Substitutions in a minibinder against choline monooxygenase

The target is the Rieske domain of chloroplastic choline monooxygenase from Arabidopsis thaliana.

Target sequence: WQAVGYSDQIKESRDFFTGRLGDVDFVVCRDENGKIHAFHNVCSHHASILASGNGRKSCFVCLYHGWTYSLSGSLVKATRMSGIQNFSLSEMGLKPLRVAVWGPFVLL

Starting binder sequence: GGEEVREWLEFFMDVFMSFMRKGRRELKEAARKSGEAYRRVMRMFRRFYREMMRLFMKDLREILRRQ

This is the structural model for those sequences.
Amino acid sequence: WQAVGYSDQIKESRDFFTGRLGDVDFVVCRDENGKIHAFHNVCSHHASILASGNGRKSCFVCLYHGWTYSLSGSLVKATRMSGIQNFSLSEMGLKPLRVAVWGPFVLL
Amino acid sequence: GGEEVREWLEFFMDVFMSFMRKGRRELKEAARKSGEAYRRVMRMFRRFYREMMRLFMKDLREILRRQ
Repeated sequence: WQAVGYSDQIKESRDFFTGRLGDVDFVVCRDENGKIHAFHNVCSHHASILASGNGRKSCFVCLYHGWTYSLSGSLVKATRMSGIQNFSLSEMGLKPLRVAVWGPFVLL
Repeated sequence: GGEEVREWLEFFMDVFMSFMRKGRRELKEAARKSGEAYRRVMRMFRRFYREMMRLFMKDLREILRRQ
């Protein structure tokens, strides 16, 4: 387990922070229900960096084509799907990372 | 038994080392900005260090109590 941030960076719903651990770009967020999630900070469509900095958002929007992810990692909007066969929104969400909170520390 | 304590110590050592690396990096960055920035980051670092040690002792006592 690695300390990657502090719990007060995700104090309230929709708070998020980003960072890098070794070669892994990550995003940590608190969803609308207060649950903490971590994901690879990579859009499933184009493999671009999904989010930057720290802040508060209701969803993550990929700047390349506007693919939109909920704070729980589900793909909720997708564009430019022509030519994609057997597409399912439920299968194209963000790749999760383990996350834990230990006192004031966020661990991956 | 002894294996639970060892596993917990490995967890703590991982977290401790990562916290120290993060703190050193942030202090170096703050020092490049200003003396005030350095003191602010140092106060935050010292606060979280004390909290980490408190949690360490609390969790260790709980594990030993269960043995």

All structures and binding changes described here are computed predictions, not experimental observations.

What does p.Val15Met do in the binder's first helix? It is predicted to diminish binding, so the starting design remains the parent, the best design so far. Val15 rests against target Trp102 and Leu107, whereas the methionine variant cannot be placed reliably on the target. The longer side chain may not fit the space that valine occupies.

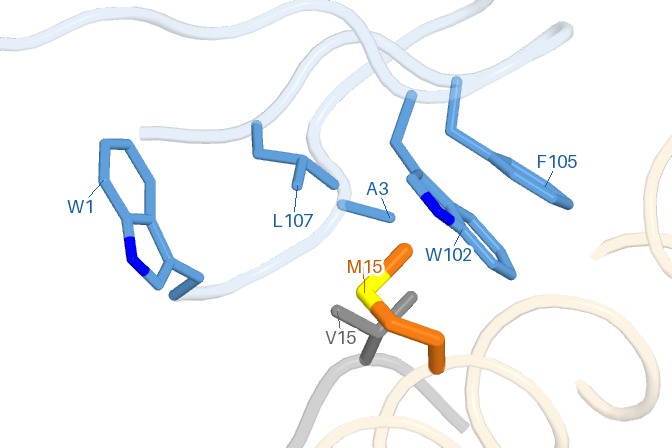
The p.Val15Met substitution, with the old side chain in gray, the new one in orange and target residues, including Trp102, Phe105 and Leu107, in blue. Throughout, dashed lines are the polar contacts of just the one model drawn; the text goes by what most predictions agree on, which may be fewer bonds.

How does p.Lys22Met fare, further along that helix? This variant is superior by the score and becomes the parent. Lys22 packed only against target Tyr6, while Met22 lies along Ala3, Val4, Gly5 and Tyr6. A flexible, uncharged side chain probably settles onto this target strand more easily than one whose charged tip needs water.

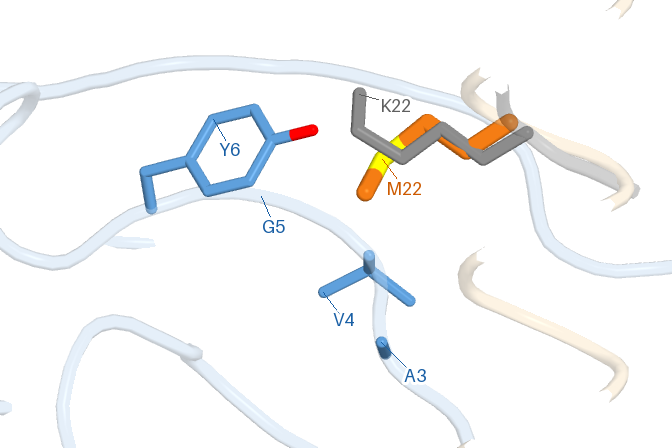
A close-up of p.Lys22Met with target Ala3, Val4, Gly5 and Tyr6.

What happens with p.Val15Ile? The variant is inferior by the score, and valine stays. Ile15 meets target Trp102 and Leu107 just as Val15 does, so the contacts alone do not explain the result. Taken with the methionine variant, it suggests little room for extra bulk here.

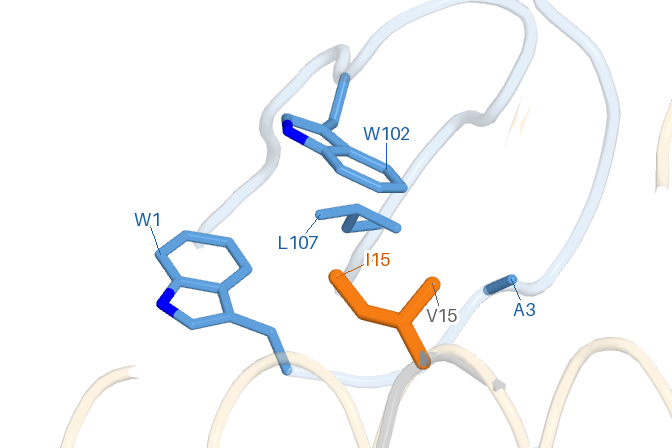
The site of p.Val15Ile among target Trp1, Ala3, Trp102 and Leu107.

What is the effect of p.Phe56Asn in the binder's second helix? It is predicted to diminish binding and is not kept. Phe56 only grazes target Trp102, and Asn56 makes no lasting target contact. Elsewhere, binder Phe48 leaves target Tyr6 and Pro104 for Trp102, and binder Glu51 loses Pro104, while binder Arg40 and Arg47 reach Tyr6 and Pro104, respectively. This rearrangement suggests that Phe56 helps hold the helices in position.

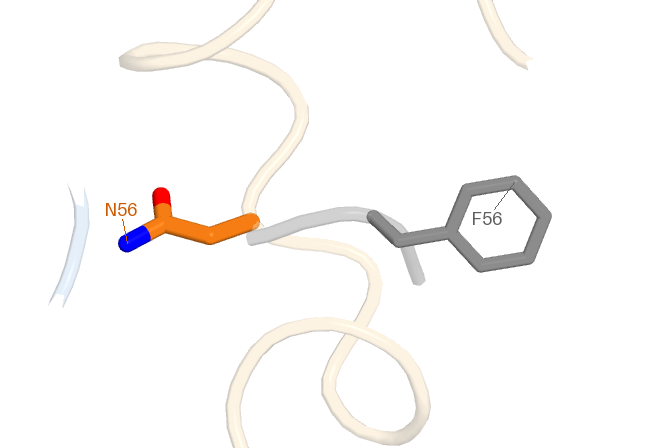
A view of p.Phe56Asn, with the old binder laid onto the new pose and no target residue near enough to draw.

How does the first helix take p.Asp14Phe? The variant is far inferior by the score, leaving the parent unchanged. Asp14 lightly brushes target Trp1 and Gln2, and with phenylalanine there is no dependable bound arrangement. Such slight contacts do not account for so large an effect, though a bulky ring could crowd this edge.

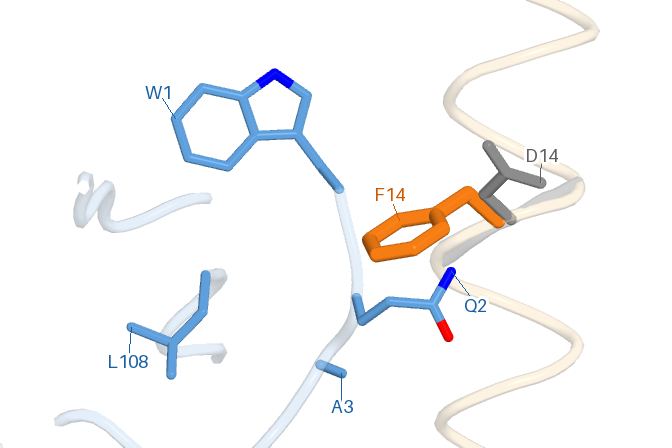
The p.Asp14Phe variant laid onto the parent's pose, beside target Trp1, Gln2, Ala3 and Leu108.

What follows from p.Val15Glu? It is predicted to diminish binding greatly, so Val15 is retained. Valine's packing against target Trp102 and Leu107 gives way to an uncertain pose. Glutamate is both longer and charged, and burying it in this hydrophobic patch would probably strip away its water with little in return.

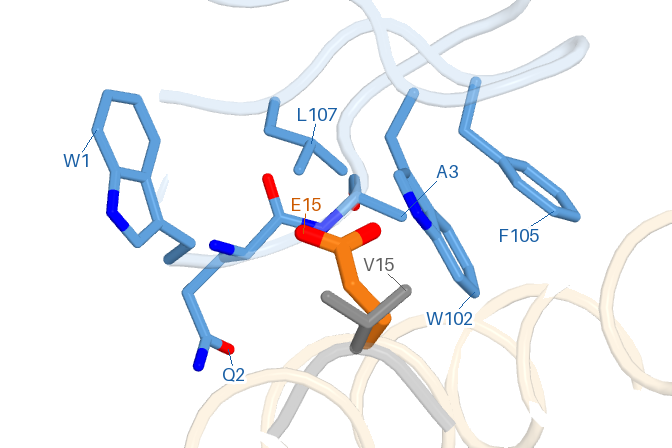
The p.Val15Glu variant overlaid on the parent's pose, with target residues including Trp102, Phe105 and Leu107.

How does p.Ser18Tyr compare with the parent? By the score it is far inferior, and it is dropped. Ser18, in the first helix, sits against target Gln2 and Ala3 and forms a hydrogen bond to the Ala3 backbone. The tyrosine variant has no reliable placement. Tyrosine also carries a hydroxyl, but at the end of a large ring, probably too far out to make the same bond.

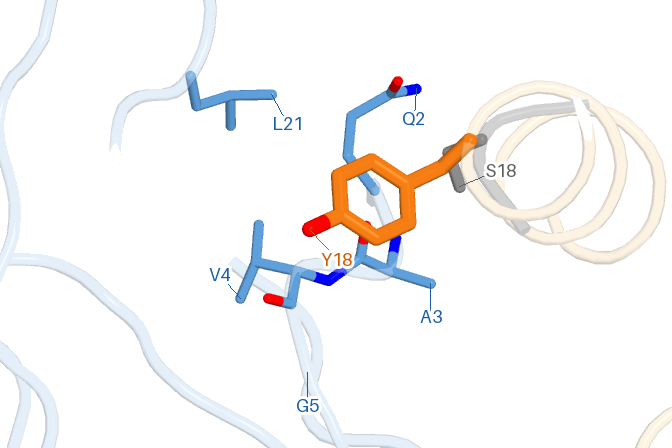
The p.Ser18Tyr variant laid onto the parent's pose, near target Gln2, Ala3, Val4, Gly5 and Leu21.

And p.Ser18Thr at the same position? This too is predicted to diminish binding sharply, and serine stays. The modelled complex is too uncertain to show whether the bond to target Ala3 survives. Threonine adds only a methyl group, which suggests that even a small branch is too much this close to the target strand.

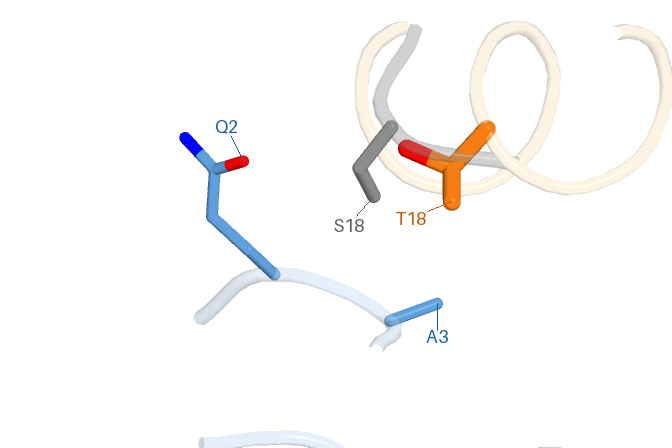
A close-up of p.Ser18Thr with target Gln2 and Ala3.

What does p.Phe19Val do at the neighboring position? It gives a variant that is inferior by the score and is set aside. Phe19 touches target Tyr6 and Phe105, while Val19 reaches only Phe105. Binder Met22 picks up Phe105 and binder Glu26 picks up Tyr6, but these gains apparently do not replace a ring that spans the target's aromatic side chains.

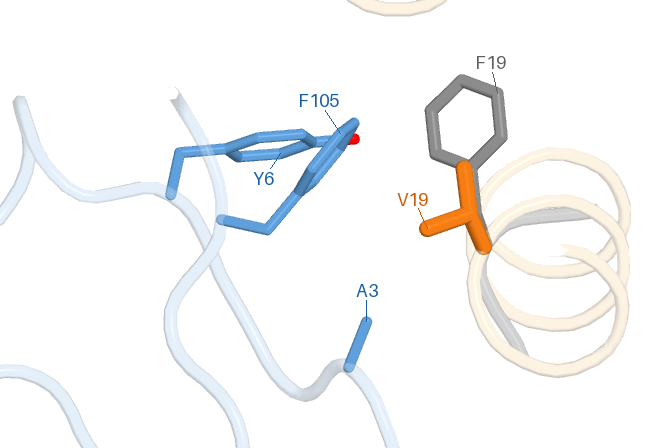
The site of p.Phe19Val with target Ala3, Tyr6 and Phe105.

Where does p.Ser18Phe rank? It is far inferior to the parent by the score and is not kept. Serine's close fit to target Gln2 and Ala3 is replaced by no trustworthy pose. Phenylalanine cannot make the side-chain hydrogen bond, but tyrosine and threonine fared poorly despite their hydroxyls, so size is the likelier shared cause.

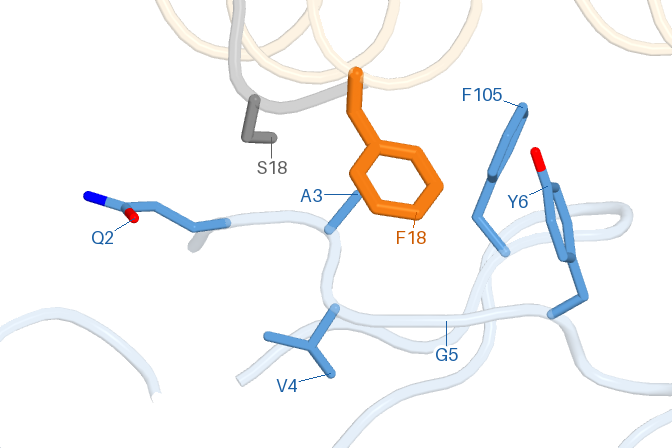
A view of p.Ser18Phe beside target Gln2 through Tyr6 and Phe105.

What comes of p.Asp14Thr? The substitution is predicted to diminish binding greatly, so Asp14 remains. As with phenylalanine, the variant cannot be positioned with confidence, and the light contact of Asp14 with target Trp1 and Gln2 does not explain why. Bulk alone cannot cover both results, so aspartate's charge may matter.

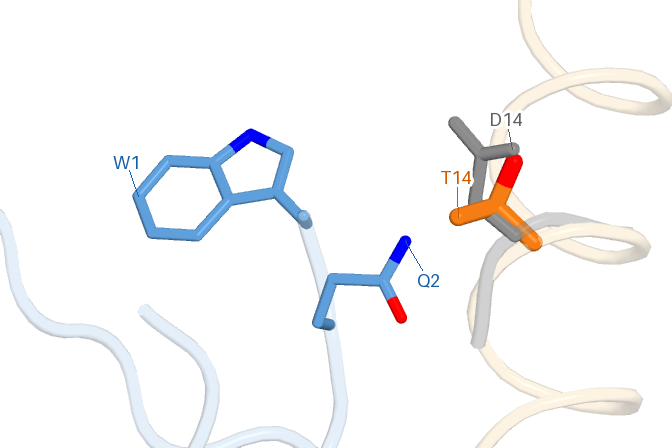
The site of p.Asp14Thr next to target Trp1 and Gln2.

How does p.Arg21Val fare in the first helix? It is about level with the parent by the score, and the parent stands. Arg21 forms a hydrogen bond to target Gln2, whereas Val21 has no persistent target contact. The bond seems to contribute little, perhaps because water can satisfy both partners about as well.

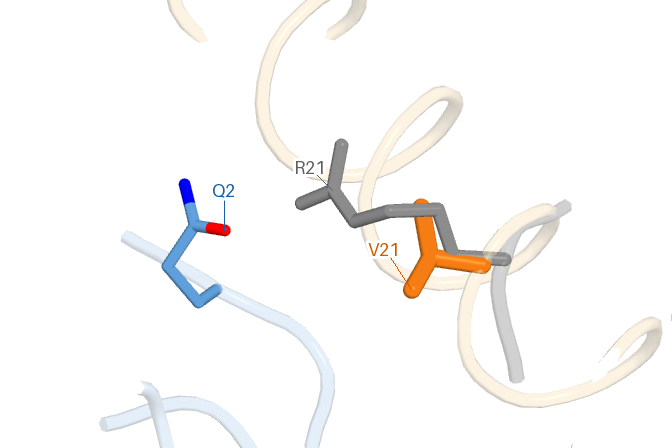
A close-up of p.Arg21Val with target Gln2.

What happens with p.Leu55Gln in the second helix? It is predicted to boost binding and is carried forward alongside Met22. Leu55 packed against target Trp102, and Gln55 keeps that contact while reaching Gly103 in the adjoining loop. Binder Val15 also gains target Phe105 as binder Phe48 loses it. A polar amide may suit the loop's backbone better than leucine does, although no hydrogen bond is modelled for it.

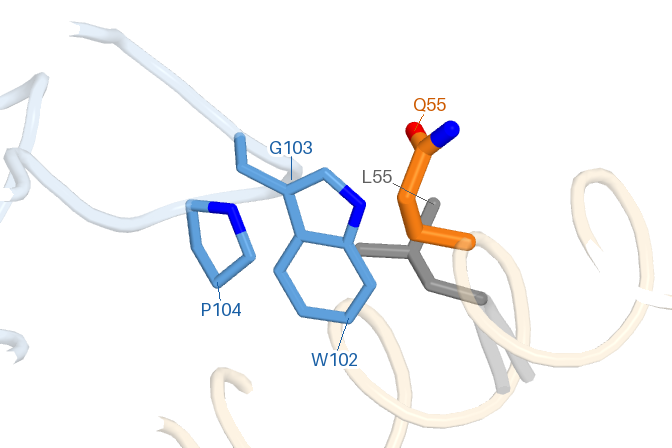
A view of p.Leu55Gln with target Trp102, Gly103 and Pro104.

What is the effect of p.Glu26Lys in the first helix? The variant is far inferior by the score, so glutamate stays. Glu26 skims target Tyr6, and Lys26 holds no steady contact, while binder Ser18 gains a hydrogen bond to target Gln2. These small changes leave the outcome unexplained. The charge reversal might upset the electrostatics of an already arginine-rich binder.

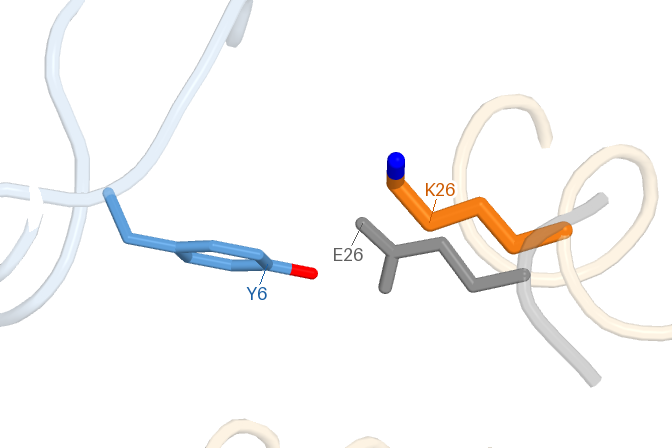
The site of p.Glu26Lys near target Tyr6.

How does the second helix take p.Phe48Ala? The result is superior by the score and becomes the new parent. Ala48 meets target Tyr6 and Pro104, as Phe48 did, and binder Met52 now reaches Pro104 too. Removing the ring may let the helix sit closer to the target loop, and alanine is also a good helix former.

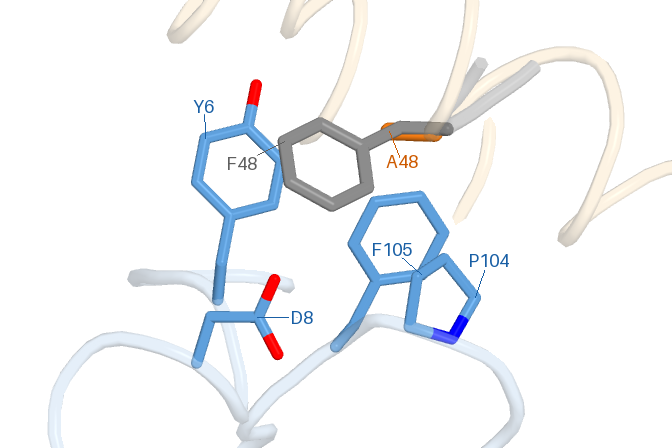
A close-up of p.Phe48Ala with target Tyr6, Asp8, Pro104 and Phe105.

What does p.Met22Phe do? It is predicted to diminish binding, and methionine is retained. In this parent Met22 runs along target Val4, Gly5 and Tyr6, but Phe22 touches only Tyr6, as lysine did. Hydrophobicity alone seems insufficient, since a rigid ring may be unable to follow the strand.

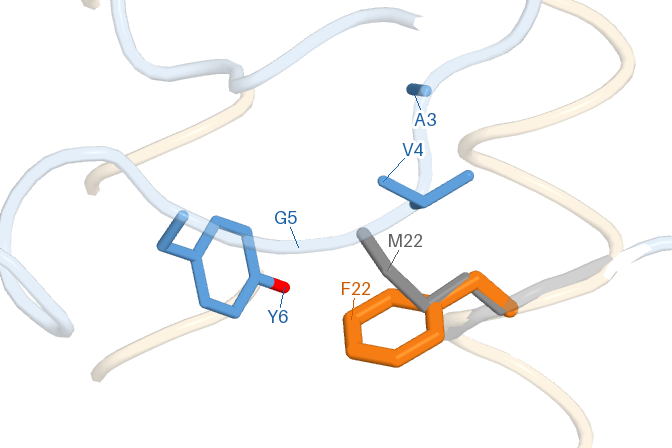
A view of p.Met22Phe with target Ala3, Val4, Gly5 and Tyr6.

Which design ranks highest overall? The one combining p.Lys22Met, p.Leu55Gln and p.Phe48Ala, which is far superior to the start by the score and has a confidently predicted interface.

Its sequence is: GGEEVREWLEFFMDVFMSFMRMGRRELKEAARKSGEAYRRVMRMFRRAYREMMRQFMKDLREILRRQ

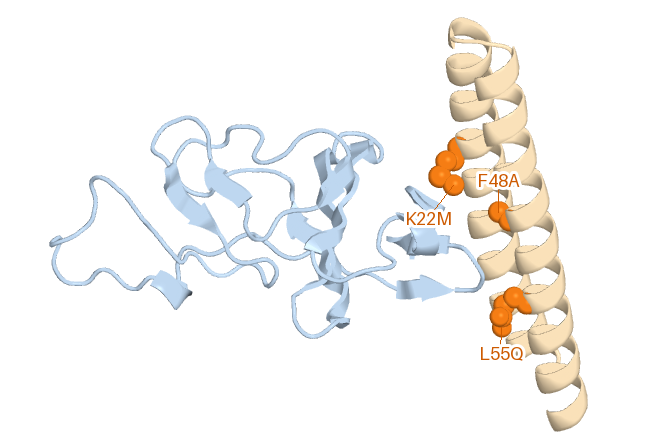
The whole final complex, with the target in pale blue, the binder in pale orange and the side chains that differ from the start as orange spheres.

What does this target want from a binder? The predictions favor hydrophobic cover for target Trp102, Phe105 and Leu107, supplied by binder Phe11, Phe12, a compact Val15, an aromatic Phe19 and Met52. Along the target strand from Gln2 to Tyr6, they favor a small serine at binder position 18, bonded to the backbone, and a flexible methionine at 22. Against the target's Gly103 and Pro104 loop, they prefer glutamine to leucine at binder position 55 and alanine to phenylalanine at 48. Binder Arg47 forms a salt bridge with target Asp8, and binder Asp59 a hydrogen bond with target Trp102, though no variant tests either.

The predictions disfavor extra bulk or negative charge at binder position 15, larger residues at 18, valine at 19, and lysine or phenylalanine at 22. They also favor keeping binder Asp14, Glu26 and Phe56, even though these residues hardly touch the target.